# Varying a minibinder against a Bacillales phospholipase C/D domain-containing protein

The binder covered a mostly helical surface on its target, a phospholipase C/D domain-containing protein from Bacillales. Two helical stretches and a nearby loop presented a mixture of nonpolar, polar and charged residues.

Target sequence: MGSRIMHLIIANKIADSLAIKDKASFLIGGIAPDAVPAKDTSHFFKGEVQNYTRYIDYQGFLHTYRSQRESYYVLGYFTHLIADDIWLQGFNLAWLKNRMEADEGLYKLYHHDFRLLNGKLLEYYGVKDELRNWLSIQPTIMDLQEVKASEVEQFIPSALGDMEYDQDALDEKLHVFTFDQIVGYIETSADKGLIHLKPILT

Starting binder, 74 residues: SLLEKIAGLAQSLKTFQKFYRGYDPRIRKAILEGYSHSFSEMPEKFEKTSDDPEELKELKKIKKKFNKILKKLQ

Modelled complex:
Amino acid sequence: MGSRIMHLIIANKIADSLAIKDKASFLIGGIAPDAVPAKDTSHFFKGEVQNYTRYIDYQGFLHTYRSQRESYYVLGYFTHLIADDIWLQGFNLAWLKNRMEADEGLYKLYHHDFRLLNGKLLEYYGVKDELRNWLSIQPTIMDLQEVKASEVEQFIPSALGDMEYDQDALDEKLHVFTFDQIVGYIETSADKGLIHLKPILT
Amino acid sequence: SLLEKIAGLAQSLKTFQKFYRGYDPRIRKAILEGYSHSFSEMPEKFEKTSDDPEELKELKKIKKKFNKILKKLQ
Repeated sequence: MGSRIMHLIIANKIADSLAIKDKASFLIGGIAPDAVPAKDTSHFFKGEVQNYTRYIDYQGFLHTYRSQRESYYVLGYFTHLIADDIWLQGFNLAWLKNRMEADEGLYKLYHHDFRLLNGKLLEYYGVKDELRNWLSIQPTIMDLQEVKASEVEQFIPSALGDMEYDQDALDEKLHVFTFDQIVGYIETSADKGLIHLKPILT
Repeated sequence: SLLEKIAGLAQSLKTFQKFYRGYDPRIRKAILEGYSHSFSEMPEKFEKTSDDPEELKELKKIKKKFNKILKKLQ
């Protein structure tokens, strides 16, 4: 599934397109589902990977928290779930998982690529300083059944740490993904998030 | 079973075909390459390990449907 930086960029693109007023809370909502180790619950997974029926029930999330739909934190959380469902469907996670099971070294290269992508994406979109500034503003974070506010608060330093990279990381070529594949994922995820949020906010 | 996984992959491609236009062109290519790779790998493994003529016949039907869709999207 997408990295913290990918989710921040997706949320930032959506927030700008919709002129979201509390962007700090929206962006933090956009990384909140990853703040816990028990990701099955936080991501509203349904179905099974083994038979390619797995999906993220982001409509079920929105229904569960329908009385808090005015919360930009909840709406940011919702866009994360949409983006992760695009990752499941779009990158054919079963295909990537099959390759990783067949090649133990691919798992390490996969995670290494995510580290390399942090800097490459921040430079490509030109949003490093903007995102750092938004993460320094006190957000409104809610306790959800799936993810506690304290868990999200402790997660923010990790997202800031992902914005630290050097020139060697920018210059090293990706090993598993192409850069265009990841840009395409980000653009698709932002467009789908916009489609779902427009009726709620307008 | 492996045959169920292969059928599931083919159904996943059919679902993707339905929403194809909503995907950025850059990710479409990656998705199609992923399907092509996974589908060439799993049916070959199944053919090596199955002696059941009914299962192999079902596999042929799935492969024909999958390849038709893949060709349309390329």

At the start, K5 and L9 in the binder's first helix lay against the target loop at Q50 and Y52. The binder's Y23 and D24, in a connecting loop, and R26, I27, A30 and I31, in its second helix, met the target helices around G90 and G184.

Every structure here, and every gain, loss or tie, was a computational estimate rather than a measurement. Each candidate was made from the best design so far, the incumbent, and compared with it.

## 1. R26Q + M42L

R26Q + M42L seemed to diminish predicted affinity sharply. In the binder's second helix, R26 had rested against target D180 and V183, and M42 against target Y52. The candidate could not be placed reliably on the target, so contacts could not explain the loss. The starting design remained the incumbent.

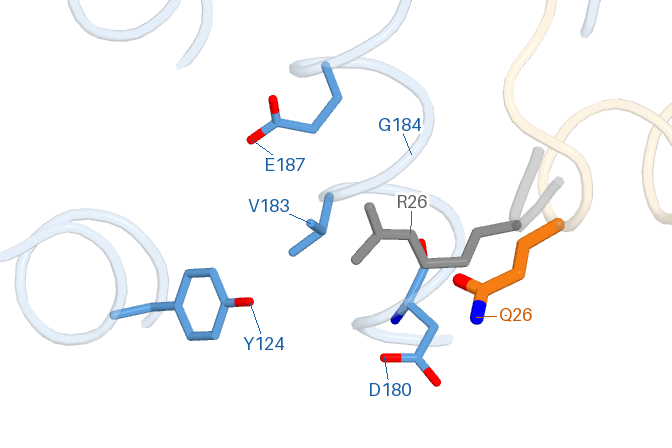
R26Q near target D180, V183 and E187, with the old side chain gray, the new one orange and target residues blue. Dashes in these pictures mark polar contacts in a single prediction; the text follows the consensus of the predictions, so the two can differ.

## 2. I27F

With the incumbent as the baseline, I27F greatly raised predicted affinity. Isoleucine had touched target F91, G184 and Y185; phenylalanine kept these and also reached I86, G90 and T188. Glycines leave room on a helix surface, and the broad ring probably filled this largely nonpolar hollow more completely. I27F was carried forward.

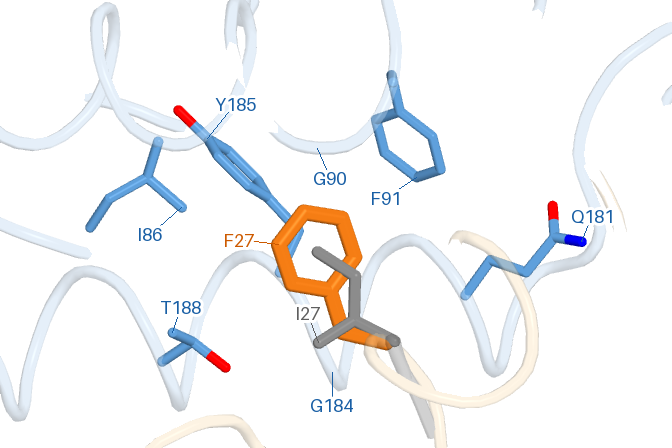
I27F among target I86, G90, F91, G184, Y185 and T188.

## 3. R26Q

For R26Q alone, the affinity estimate was a decline from the incumbent. Glutamine stayed against target D180 but lost V183, and binder F27 lost contact with target G90. Arginine's positive charge may have suited the acidic D180, although no salt bridge was modelled. R26 was retained.

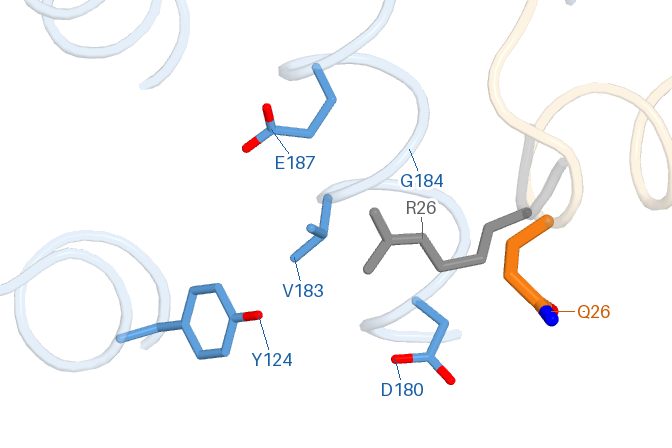
R26Q beside target Y124, D180 and V183.

## 4. K5R + G22L

Computationally, the binder carrying K5R + G22L bound comparably to the incumbent. Both changes lay in the first helix. K5 had sat near the like-charged target K97, whereas arginine leaned on Q50. G22 had grazed target D191 and K192, and leucine only grazed T188 and I195. Binder Y23 lost target I86 and K192, perhaps offsetting any relief from repulsion. Neither change was kept.

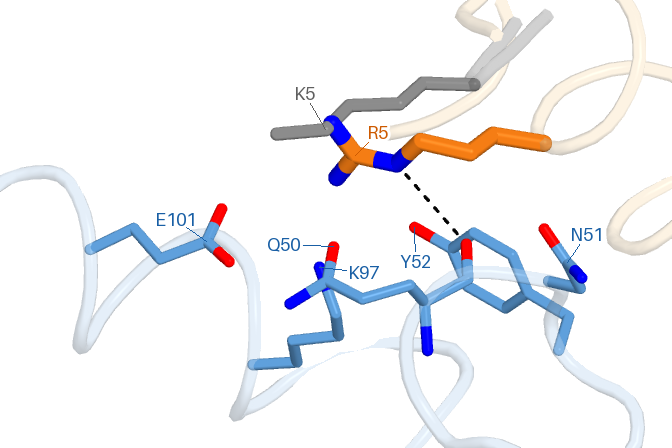
K5R near target Q50, Y52 and K97.

## 5. F27V

Applied to the incumbent, F27V strongly disfavored predicted binding. Of the target patch that the ring had covered, valine reached only G184. Valine, isoleucine and phenylalanine are all hydrophobic, so their differences suggested that size and shape mattered here. F27 stayed.

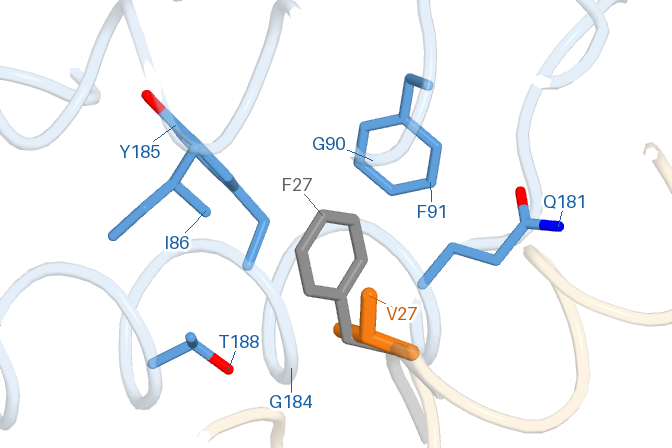
F27V facing target I86, F91, G184 and Y185.

## 6. S12Y + A30K

S12Y + A30K appeared to weaken modelled affinity. In the first helix, S12 had touched target Y52; tyrosine added L93 and A94, with hydrogen bonds to the backbone of Q89 and A94. However, A30 had fitted against target Q181, while lysine merely brushed D180. Losing that fit may have outweighed the new contacts, though either change could have been responsible. Both were dropped.

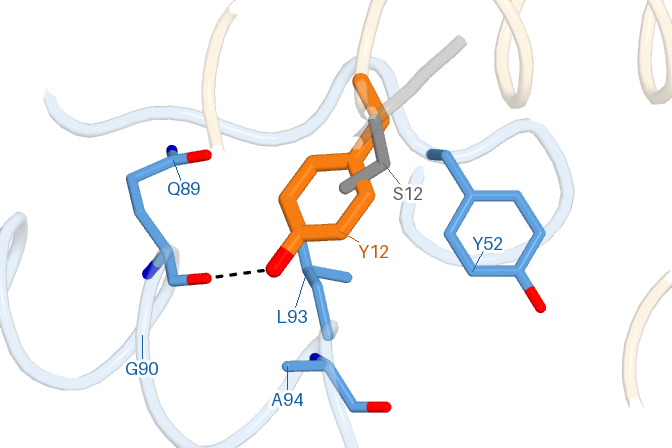
S12Y beside target Y52, Q89, L93 and A94.

## 7. I31D

Relative to the incumbent, I31D lowered predicted affinity. Isoleucine had lain against target G90. Aspartate instead touched F91 and W95 and formed hydrogen bonds with W95 and Q181. Stripping water from a carboxylate is costly, and the new bonds probably did not repay that cost among aromatic neighbors. The incumbent stood.

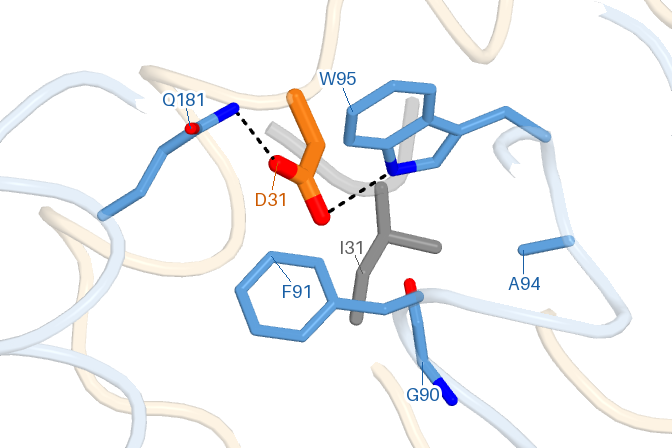
I31D among target G90, F91, W95 and Q181.

## 8. F19E + I31V

The affinity prediction for F19E + I31V was an improvement over the incumbent. In the first helix, F19 had lacked a lasting target contact, whereas glutamate formed a salt bridge with target K192. Valine preserved isoleucine's contact with target G90. The charge pair was the more evident explanation, but neither change was tested alone. Both were carried forward.

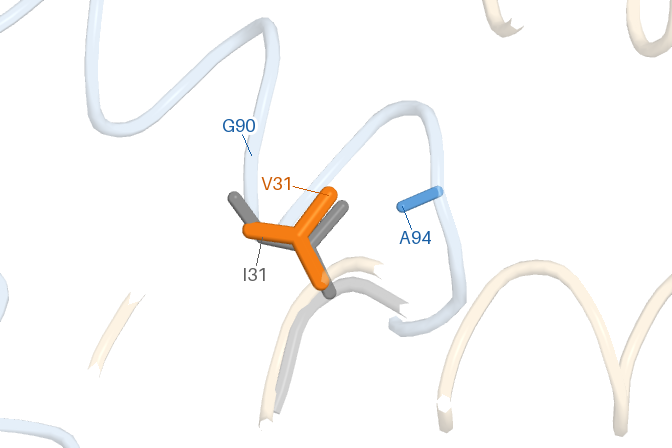
I31V next to target G90 and A94.

## 9. G34A

In the computation, the binder carrying G34A bound less favorably than the incumbent. This second-helix glycine had only skimmed target A94 and W95, and alanine pressed against both. The added contact did not explain the decline, although the space may have been too tight for even a methyl group. G34 was retained.

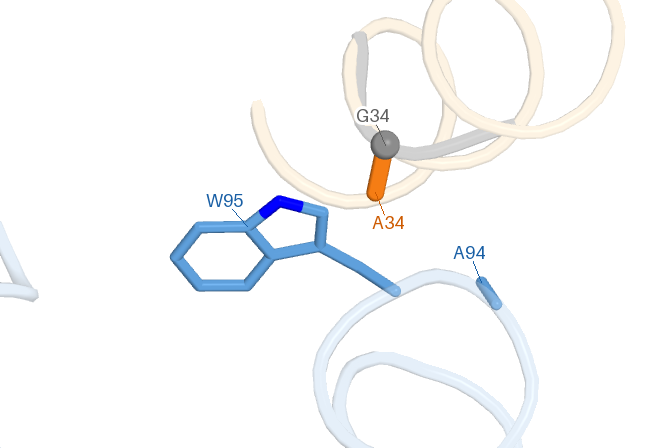
G34A opposite target A94 and W95.

## 10. F27M + G34T

Introduced into the incumbent, F27M + G34T was predicted to disfavor binding. Methionine kept the ring's target contacts except G90, and threonine lay against target W95. Binder K5 gained a salt bridge with target E101, but binder S38 lost its hydrogen bonds to target N98 and the A94 backbone. Flexibility at position 27 or crowding at 34 could have contributed. Neither change was kept.

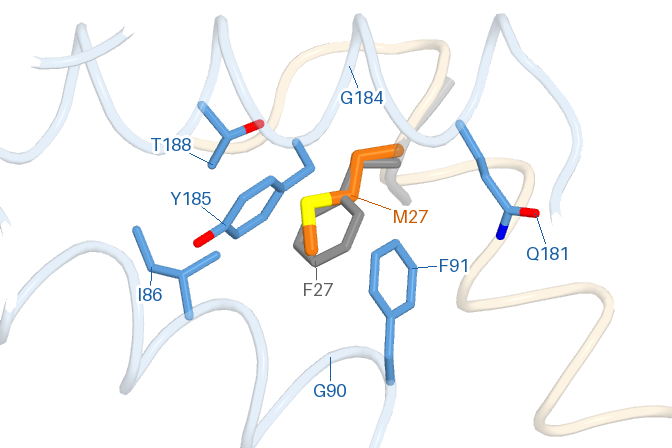
F27M among target I86, G90, F91 and Y185.

## 11. A30D + Y35A

A30D + Y35A seemed to reduce computed affinity severely. Aspartate maintained alanine's contact with target Q181 and added a hydrogen bond to it. Farther along the second helix, Y35 had covered target A94, while alanine scarcely reached L93 and W95. Binder S38 again lost its hydrogen bonds to the target. Lost aromatic packing and an acid near target D180 were both plausible causes. The incumbent stood.

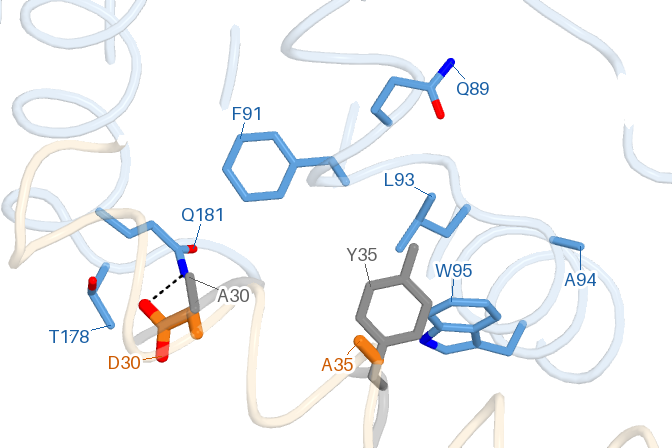
A30D + Y35A with target L93, A94, W95 and Q181.

## 12. R26Y + Y35L

Against the incumbent baseline, R26Y + Y35L lowered expected affinity. Tyrosine at position 26 kept target D180 but lost V183, as glutamine had, and binder D24 lost target E187. Leucine at 35 still touched target A94. Removing either the positive charge or the original aromatic ring may have hurt, and both changes were discarded.

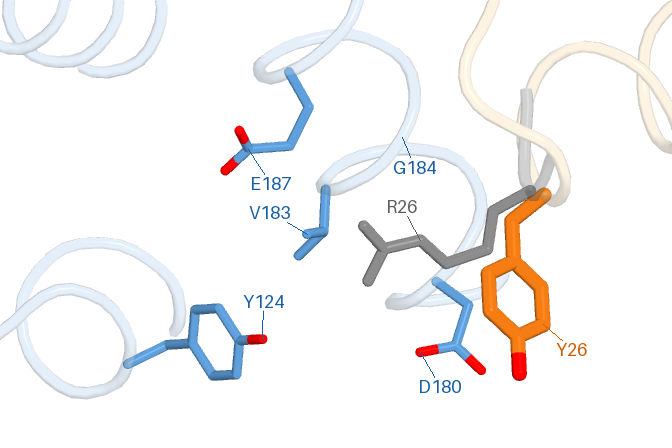
R26Y near target D180, V183 and E187.

## 13. V31Q + Y35Q

For V31Q + Y35Q, estimated affinity fell far below the incumbent's. The glutamines preserved contact with target G90 and A94, respectively, and Q31 added a hydrogen bond to the G90 backbone. Binder S38 lost its bond to target N98, and binder K5 approached the like-charged target K97. Polar amides were probably poor substitutes for the more hydrophobic side chains here. Neither was kept.

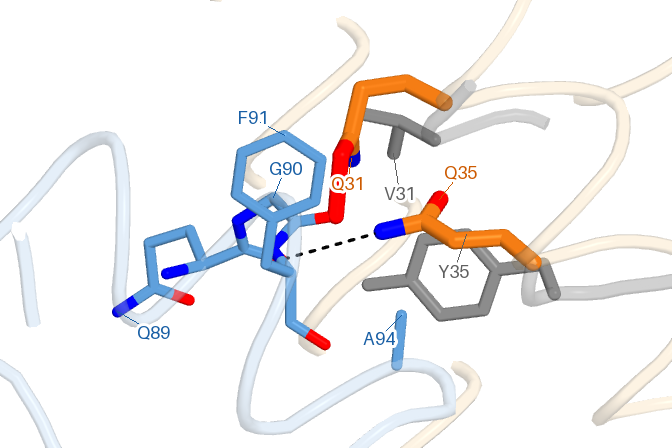
V31Q + Y35Q facing target Q89, G90, F91 and A94.

## 14. R26E + L70M

Computationally, the binder carrying R26E + L70M bound unfavorably compared with the incumbent. Glutamate lost target V183 and remained against D180, placing two acids together. Position 70, in the third helix, made no persistent target contact before or after. Repulsion was thus the likelier cause, though an effect of L70M could not be excluded. Both changes were dropped.

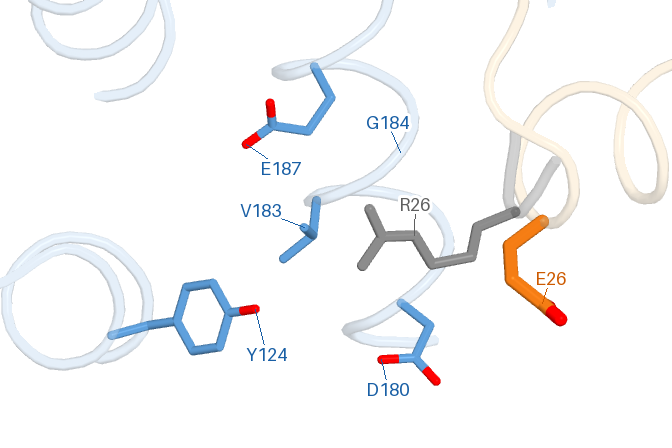
R26E beside target D180, V183 and E187.

## 15. G22L + H37E

Applied to the incumbent, G22L + H37E favored predicted binding. Neither original residue had held a steady target contact. Glutamate, in the second helix, formed a salt bridge with target R99, while leucine lightly brushed T188 and I195. Binder S12 and F16 gained contacts with target Q89, although R26 lost target V183 and F27 lost T188. The salt bridge was a plausible cause, but G22L had appeared only in pairs, leaving its share unknown. Both changes were kept.

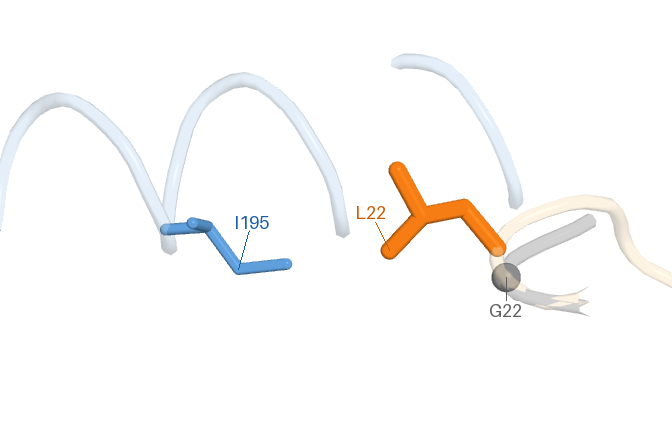
G22L near target I195.

## The final design and what the target favored

Candidate 15 was the best overall. It carried F19E + G22L + I27F + I31V + H37E, had a confidently modelled interface, and was predicted to bind far better than the start.

Final binder: SLLEKIAGLAQSLKTFQKEYRLYDPRFRKAVLEGYSESFSEMPEKFEKTSDDPEELKELKKIKKKFNKILKKLQ

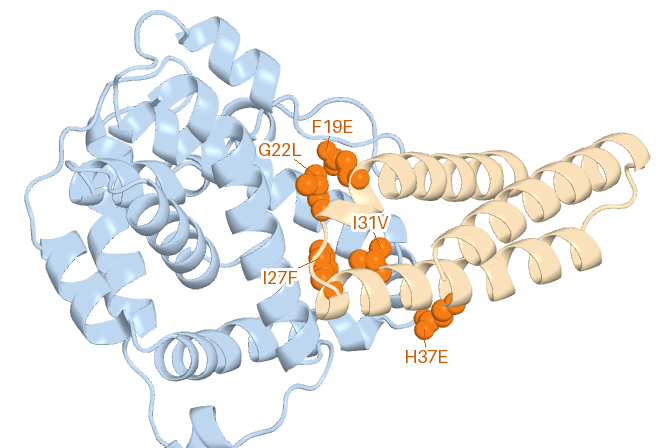
The final complex, with the target pale blue, the binder pale orange and side chains that differ from the start as orange spheres.

The predictions most clearly favored a large aromatic side chain at binder position 27, against target I86, G90, F91, G184 and Y185. Nearby, they favored a nonpolar residue at 31, glycine at 34, and arginine at 26 beside target D180. Alanine at 30 and tyrosine at 35 also appeared preferable, on the evidence of paired changes only. Binder Y23, D24 and S38 contributed contacts but were never varied.

Around this center, the favored designs placed glutamates at binder positions 19 and 37, opposite target K192 and R99, though each arrived with another change. The predictions argued against shrinking position 27, enlarging 34, replacing the arginine at 26, or making 31 polar, even when doing so added hydrogen bonds.